Recognition of a SnoaL-like domain by a helical minibinder

A surface that mixes aromatic rings with charged groups poses a double problem: a partner must cover the nonpolar patches without stripping water from charges that it cannot pair. This site on a SnoaL-like domain-containing protein from Actinomycetes was such a surface, and its partner was a 79-residue minibinder. All structures here were computed, and every effect on binding is a prediction drawn from them, not a measurement.

Target sequence: MTATHEVSTRELAELVETGKIERVLFDYAYNLDMNRPDDLVALFTEDCYVAYGPDFGADGRAAYRETLDGIGTFFTATSHHVSNIVVDFSDDLTSAKVRSVLYAWHRYTKEGKADGYFFGQYHDDFVRDDEHGWRFSRRELRASGVVDFHVKKQIPIGRS

Starting binder: GKSPEELAKDEILRDQARVLLKYMAMFEAKGKLSELVPGAEEYAKTLRRLRNREGPVTKEDYEAVSELMDELLNASMIW

Computed backbone of the complex, before any changes:
Amino acid sequence: MTATHEVSTRELAELVETGKIERVLFDYAYNLDMNRPDDLVALFTEDCYVAYGPDFGADGRAAYRETLDGIGTFFTATSHHVSNIVVDFSDDLTSAKVRSVLYAWHRYTKEGKADGYFFGQYHDDFVRDDEHGWRFSRRELRASGVVDFHVKKQIPIGRS
Amino acid sequence: GKSPEELAKDEILRDQARVLLKYMAMFEAKGKLSELVPGAEEYAKTLRRLRNREGPVTKEDYEAVSELMDELLNASMIW
Repeated sequence: MTATHEVSTRELAELVETGKIERVLFDYAYNLDMNRPDDLVALFTEDCYVAYGPDFGADGRAAYRETLDGIGTFFTATSHHVSNIVVDFSDDLTSAKVRSVLYAWHRYTKEGKADGYFFGQYHDDFVRDDEHGWRFSRRELRASGVVDFHVKKQIPIGRS
Repeated sequence: GKSPEELAKDEILRDQARVLLKYMAMFEAKGKLSELVPGAEEYAKTLRRLRNREGPVTKEDYEAVSELMDELLNASMIW
């Protein structure tokens, strides 16, 4: 077993840049849950690619923005929770591959429909530049499943 | 006639129809619509009529939109 371990300049830089990427991941979840689609897509590059499995995606930020009308259409509330974040940086720290786990609760606009609790993984590509910092250039959602969550009536505590 | 509350619900349904047509167009562009949405052509006729404000909104329209929303949510896994 090694008696000592010193943190390299590279390791410190990766720690700092990981923190910045995590902030972007958390901002994504916040903007999605608050139904702020314009703020959400600002986290993406103009030529990004977004995939929600093999059958649904968007080429470019403008097309992705159009898919986000569904947040307010299908759901009255959501709560997205991202965790288990792993970041693999390029040699020059200007790009990264990121994977994470998603748990997301959904309450539907359809009366009587049980709440949905979604499980999946995000597989993301990030790029960094001096003007914008880190942004998604690619986001892929790999769904694991959805569990119906039947509750009796509650006092709403969601968005206002 | 319809109450103000019922007319407001109808407007929500028309907006849902507009959004659903966008998703159907996205799946069609990938050649996946007929696979993912059995009866897509009939749904599209209803959605276009609603979006275009043609005729009254009916109970059958609510049922069709509700059924399509479930099919798309199950198929697309939007997030």

The binder's first helix lay against the target's Phe56 and its helical stretch from Glu66 to Phe74. Its second helix approached target Asp55, and its fourth met target Phe74, Phe75, Lys110 and Lys113. Every substitution was made in the incumbent, the best binder so far, which was initially the starting design.

The first trial was Ile78→Ser, in the binder's terminal loop, where isoleucine grazed target Tyr52, Phe56 and Leu141. The variant was predicted to engage the target about as tightly as the incumbent and was set aside. Serine rested against target Phe118; the isoleucine had probably contributed little in this pose.

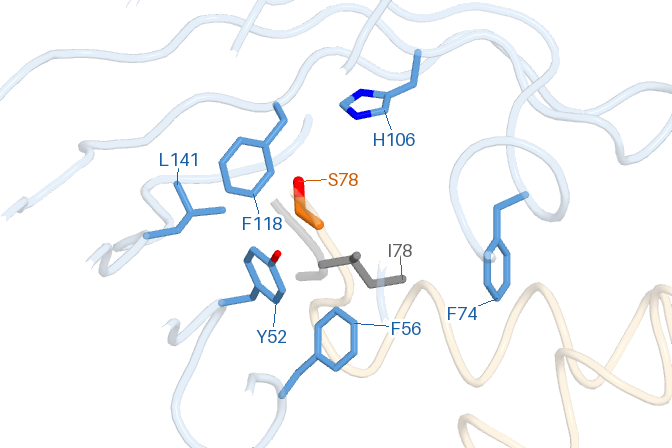
Ile78→Ser near target Tyr52, Phe56 and Phe118, with the old side chain gray, the new one orange and target residues blue. The close-ups each come from a single predicted structure, whose polar contacts are dashed; the text counts only contacts that most of the models share.

In Val19→Ile + Lys30→Leu + Lys32→Met, the valine had packed against target Asp69 and Thr73, Lys30 had brushed target Asp55, Phe56 and Gly57, and Lys32 had formed a salt bridge with Asp55. Predicted engagement waned sharply, and the variant was dropped. No reliable pose emerged. Crowding at position 19 and lost positive charge near Asp55 were both possible, unseparated causes.

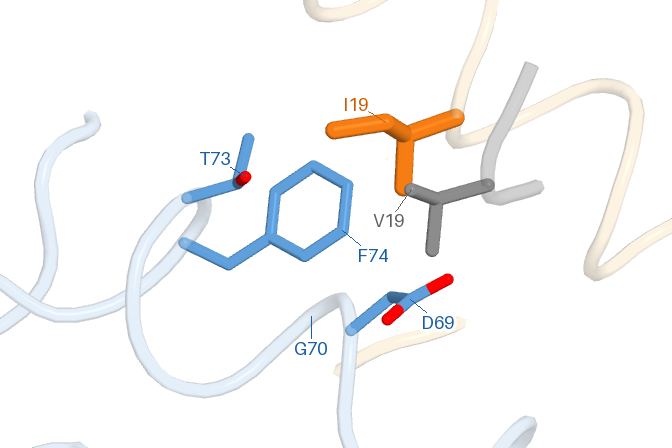
Val19→Ile beside target Asp69, Gly70, Thr73 and Phe74.

Tyr23→Ser replaced a first-helix ring that packed against target Phe56, Thr67, Gly70 and Phe74 and hydrogen-bonded to the backbone of Thr67 and Gly70. In the model the binder appeared to bind less tightly, so the tyrosine stayed. Serine made no lasting contact, presumably being too short to reach either the rings or the backbone.

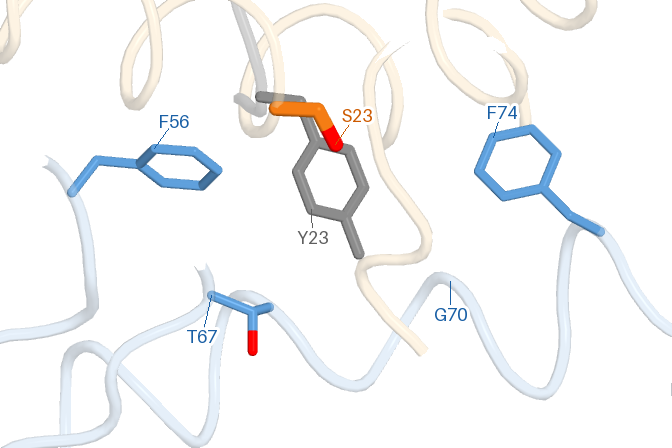
Tyr23→Ser among target Phe56, Thr67, Gly70 and Phe74.

Lys22→Phe + Leu36→Met + Ile78→Ala altered a lysine paired with target Glu66 and Asp69, a leucine resting on target Asp55, and the loosely held loop isoleucine. The variant was expected to be about as able to bind and was not adopted. Phenylalanine packed against target Glu66 and Thr67, methionine lost touch, and alanine met target Phe118. New packing may have offset the lost salt bridges.

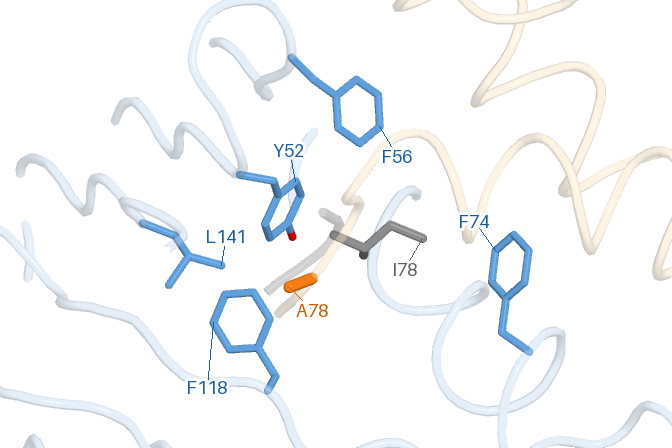
Ile78→Ala near target Tyr52, Phe56 and Phe118.

Gln16→Ser + Tyr23→Thr changed a glutamine lying against target Thr73, together with the tyrosine between target Phe56 and Phe74. The model suggested lower affinity, and the incumbent stood. Ser16 hardly reached Thr73, and Thr23 held no steady contact. The result echoed the earlier loss of the ring, although Ser16 may have shared the cost.

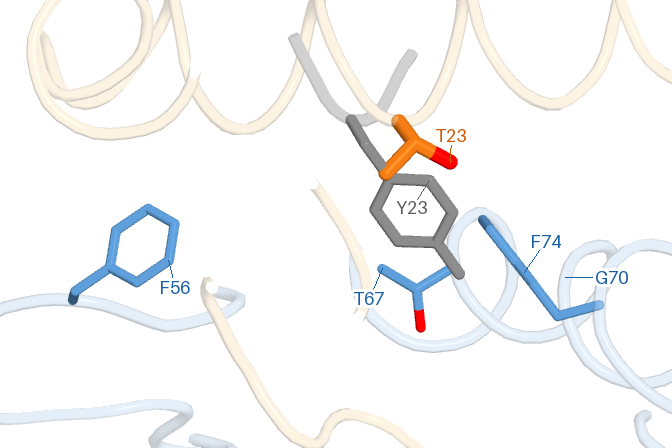
Tyr23→Thr among target Phe56, Thr67, Gly70 and Phe74.

Ser76→Ala removed a fourth-helix hydroxyl from a residue that skimmed target Tyr52 and Phe56. The resulting binder was computed to engage about as tightly as the incumbent, which was retained. Alanine found no steady partner, suggesting that the hydroxyl had been dispensable.

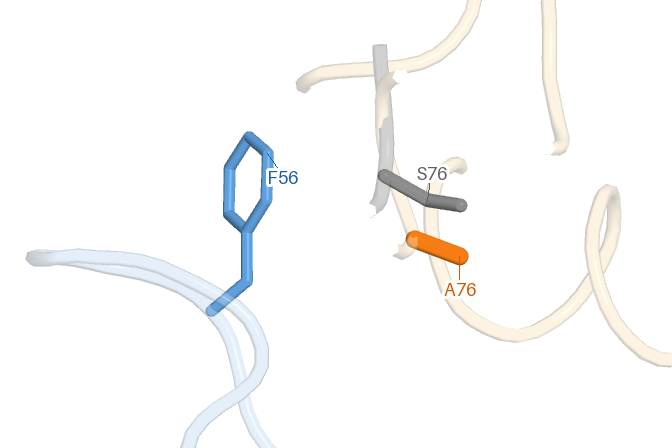
Ser76→Ala near target Phe56.

Ser76→His put a ring in place of the same lightly engaged serine. Predicted engagement persisted essentially unchanged, and serine was kept. Histidine only grazed target Tyr52 and Ala143, so the added bulk apparently found little to grip.

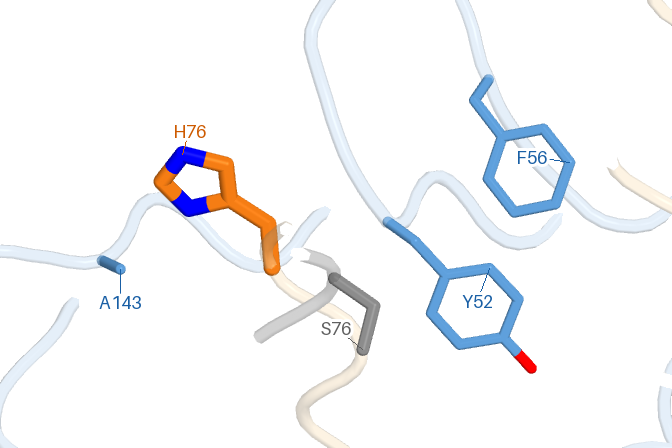
Ser76→His near target Tyr52, Phe56 and Ala143.

Val19→Thr + Phe27→Ile altered the first helix where valine met target Asp69 and Thr73 and phenylalanine met target Asp55 and Phe56. With this pair, the modeled binder appeared to bind less tightly and was discarded. Its pose was too uncertain for contacts to explain the decline.

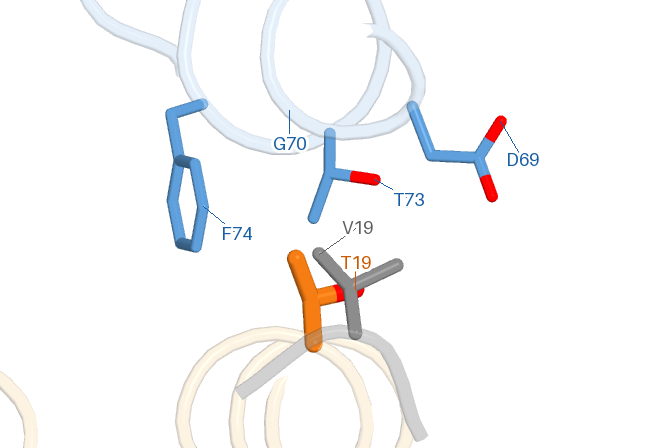
Val19→Thr beside target Asp69, Thr73 and Phe74.

Val19→Thr + Ala29→Glu combined the same valine substitution with one at an alanine that had no steady target contact. The variant was predicted to be about as able to bind and was not carried forward. Threonine, shaped much like valine, packed against target Asp69, Thr73 and Phe74 and hydrogen-bonded to Thr73, while glutamate stayed clear. This cast suspicion on Phe27→Ile in the preceding trial, without isolating it.

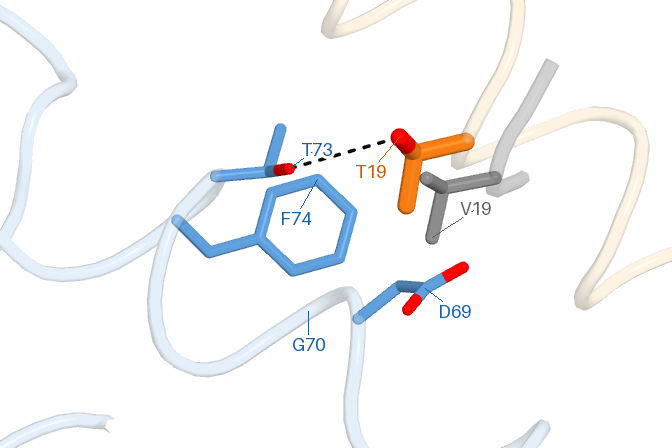
Val19→Thr with target Asp69, Gly70, Thr73 and Phe74.

Lys30→His replaced the first-helix lysine that brushed target Asp55, Phe56 and Gly57. The model left affinity roughly where it was, and the incumbent remained. Histidine packed against Phe56 and Gly57 and hydrogen-bonded to the Gly57 backbone. However, the pose shifted and binder Tyr23 left target Phe56 and Gly70, perhaps canceling the gain.

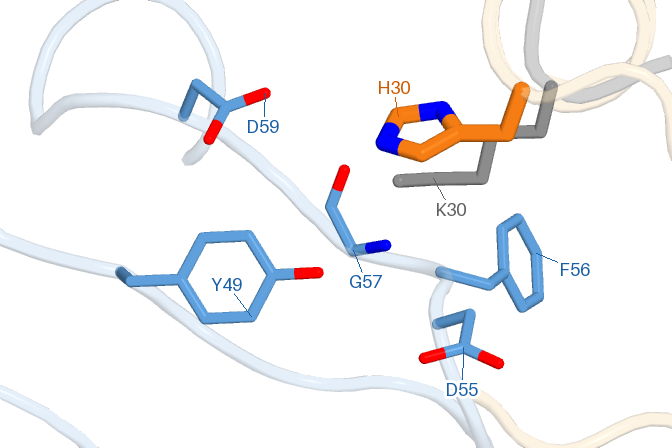
Lys30→His near target Asp55, Phe56 and Gly57.

Lys32→Phe + Met69→Phe exchanged the lysine paired with target Asp55 and a fourth-helix methionine lying on target Phe74. This binder was predicted to engage about as tightly as the incumbent and was passed over. Phe32 packed against target Asp55 and Phe56, and Phe69 against target Phe74, Phe75 and Tyr108. Binder Tyr23 meanwhile lost its contacts with Phe56 and Phe74, so aromatic packing seemed to have been redistributed.

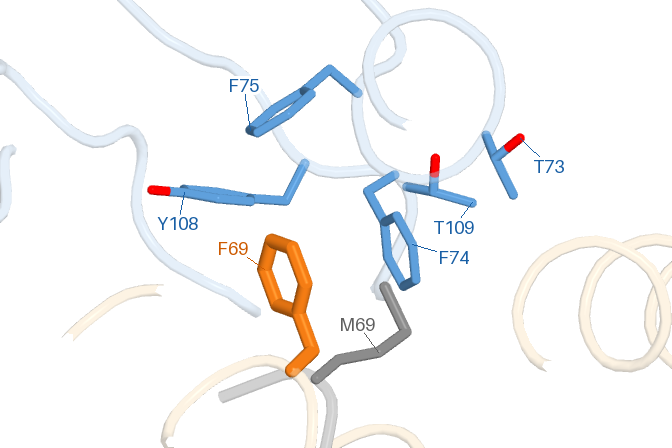
Met69→Phe beside target Phe74, Phe75 and Tyr108.

Asp15→Glu + Met69→Ile + Asn74→Asp changed the methionine on target Phe74 and residues in the first and fourth helices that lacked steady contacts. Predicted engagement intensified, and the variant became the incumbent. The longer Glu15 reached target Thr73, Ile69 maintained the packing on Phe74, and Asp74 formed a salt bridge with target Lys113. Added reach and complementary charge were plausible benefits, though no substitution could be credited individually.

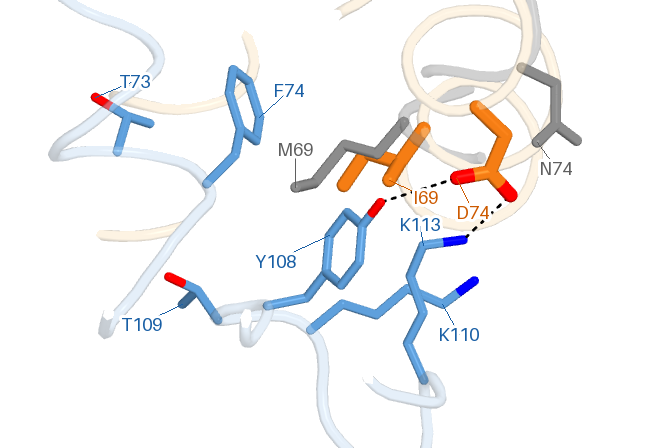
Met69→Ile + Asn74→Asp near target Phe74, Tyr108 and Lys113.

Met26→Val shortened a first-helix side chain that packed against target Phe56 and Thr67. The binder appeared in the model to bind less tightly, and methionine was kept. Valine touched only Phe56, while binder Tyr23 lost its contact with target Phe74 and its hydrogen bond to target Gly70. Methionine's flexible length probably filled a space that valine could not span.

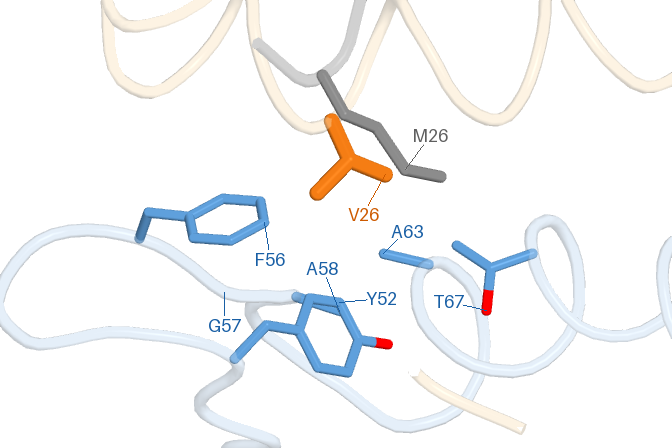
Met26→Val near target Phe56, Ala63 and Thr67.

Met77→Trp enlarged a terminal-loop residue that rested on target Phe118. The variant was expected to be about as able to bind and was left aside. The indole merely skimmed target Tyr52, Phe118, Leu141 and Ala143, apparently adding size without a close fit.

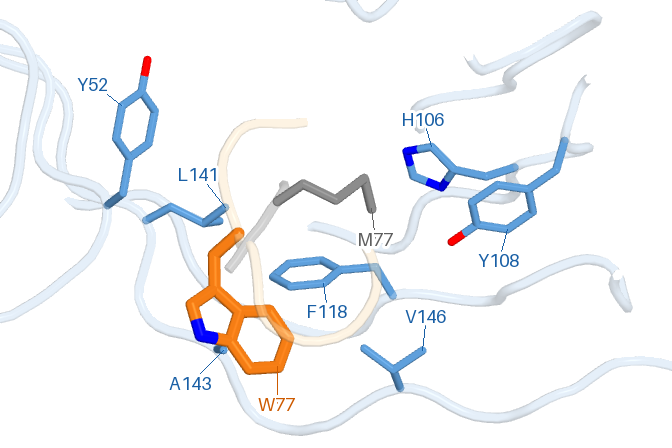
Met77→Trp near target Tyr52, Phe118, Leu141 and Ala143.

Leu36→His + Ala64→Lys changed a second-helix leucine that now only grazed target Asp55 and a fourth-helix alanine without steady contact. The model suggested higher affinity, and both substitutions were carried forward. Histidine packed against Asp55 and hydrogen-bonded to it, although binder Glu35 also drew near that like charge. A polar ring should suit a carboxylate better than leucine does, but Lys64, despite finding no partner, could have contributed indirectly.

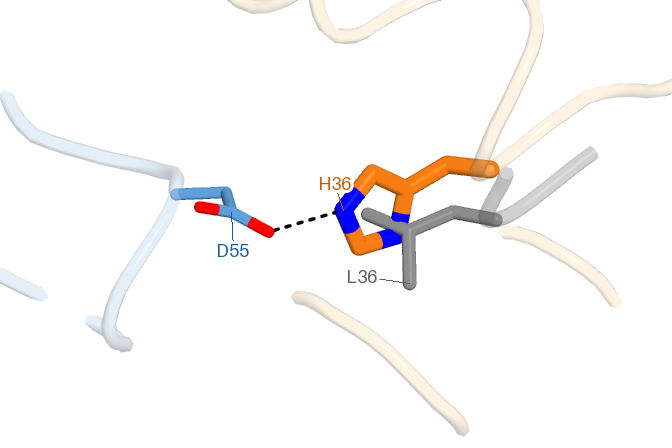
Leu36→His beside target Asp55.

Leu73→Val trimmed a fourth-helix residue that, in this incumbent, packed against target Phe74. The binder bearing it was predicted to engage more tightly and became the new incumbent. Valine touched both Phe74 and Phe75 of the target. Binder Ser76 and Met77 settled against target Phe56 and Tyr52, respectively, and Glu15 gained a hydrogen bond to target Thr73, though some other contacts lapsed. The compact side chain may have let the helix and following loop seat better.

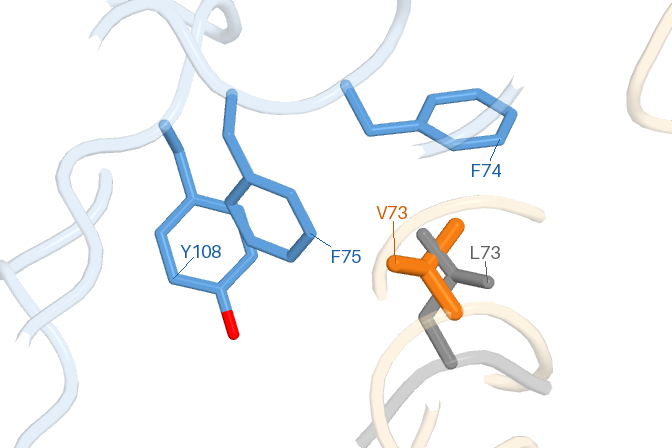
Leu73→Val beside target Phe74, Phe75 and Tyr108.

Val19→Ser replaced the valine now packed against target Asp69, Thr73 and Phe74. Computed engagement waned greatly, and valine was retained. Serine hydrogen-bonded to Thr73 but lost the other partners, and binder Glu15 and Gln16 lost contacts nearby. Since threonine had been tolerated earlier, the likely deficiency was the missing branched bulk, for which a hydrogen bond did not compensate.

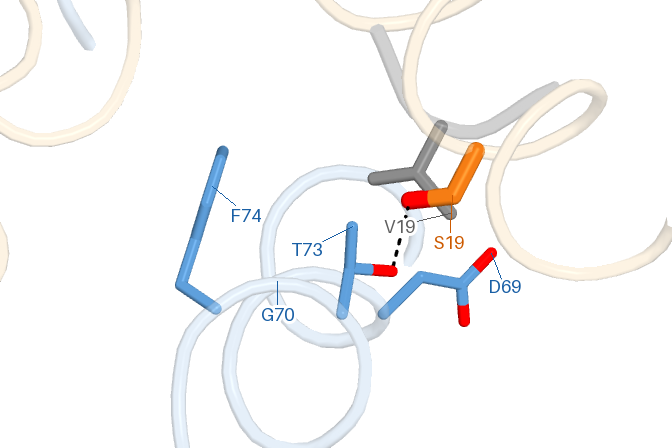
Val19→Ser beside target Asp69, Thr73 and Phe74.

Arg18→Asn + Asp70→Asn + Ile78→Pro altered an arginine paired with target Asp69, an aspartate paired with target Lys110 and Lys113, and an isoleucine by now nestled among target Tyr52, Phe56, Gly70, Ile71 and Phe75. The modeled binder appeared to bind far less tightly and was rejected. Asn18 lost contact, Asn70 managed only a hydrogen bond to Lys113, and proline lay against target His106 and Phe118. Lost salt bridges and a rearranged loop could each have been responsible.

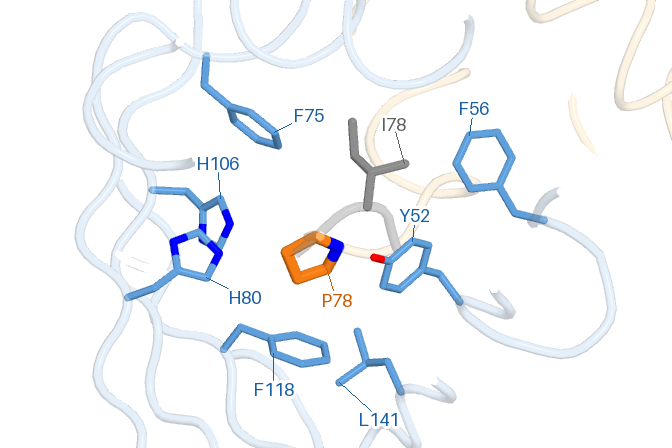
Ile78→Pro near target Tyr52, Phe56, His106 and Phe118.

Ala44→Lys added a charge to the third helix, where alanine had no steady target contact. The variant was predicted to be about as able to bind, and the incumbent stood. Lysine likewise found no partner, as might be expected away from the interface.

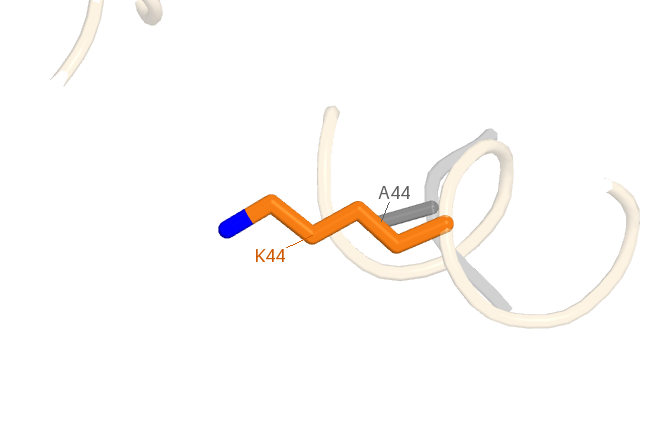
Ala44→Lys, with no target residue close enough to be drawn.

The best design overall carried Asp15→Glu + Leu36→His + Ala64→Lys + Met69→Ile + Leu73→Val + Asn74→Asp. It was predicted to bind far better than the starting design, with a confidently modeled interface.

Final binder: GKSPEELAKDEILREQARVLLKYMAMFEAKGKLSEHVPGAEEYAKTLRRLRNREGPVTKEDYEKVSELIDELVDASMIW

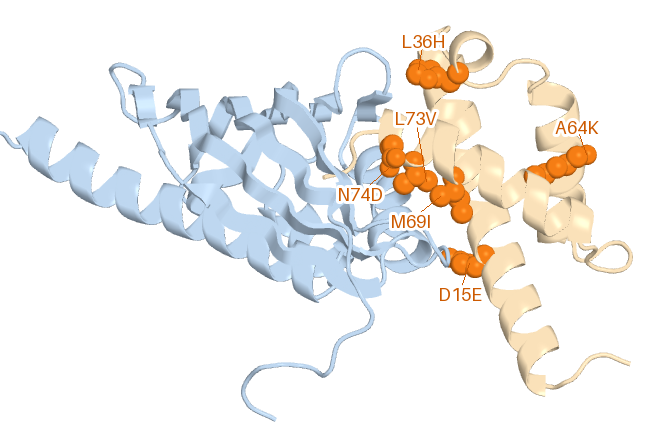
The final complex, with the target pale blue, the binder pale orange and side chains that differ from the start as orange spheres.

The predictions favored a binder that gripped the target's Phe56 and Glu66-to-Phe74 stretch with well-fitted side chains: a compact branched residue at 19, tyrosine at 23 to reach both rings and backbone, and a long nonpolar residue at 26. Phenylalanine at 27 was probably worth preserving. Over target Phe74 and Phe75, they favored valine at 73, accompanied by isoleucine at 69, while binder Met77, Ile78 and Trp79 covered the nonpolar surface around target Tyr52 and Phe118.

Around this core, with evidence drawn only from combined substitutions, the favored design placed Arg18 and Lys22 opposite the target's acidic helix, aspartates at 70 and 74 opposite its lysines, and hydrogen-bonding Glu15 and His36 beside target Thr73 and Asp55. The predictions argued against serine at 19, short side chains at 23 or 26, and removing several charge pairs while disturbing the terminal loop. Extra bulk at 76 or 77 and added charge at 44 brought no predicted gain.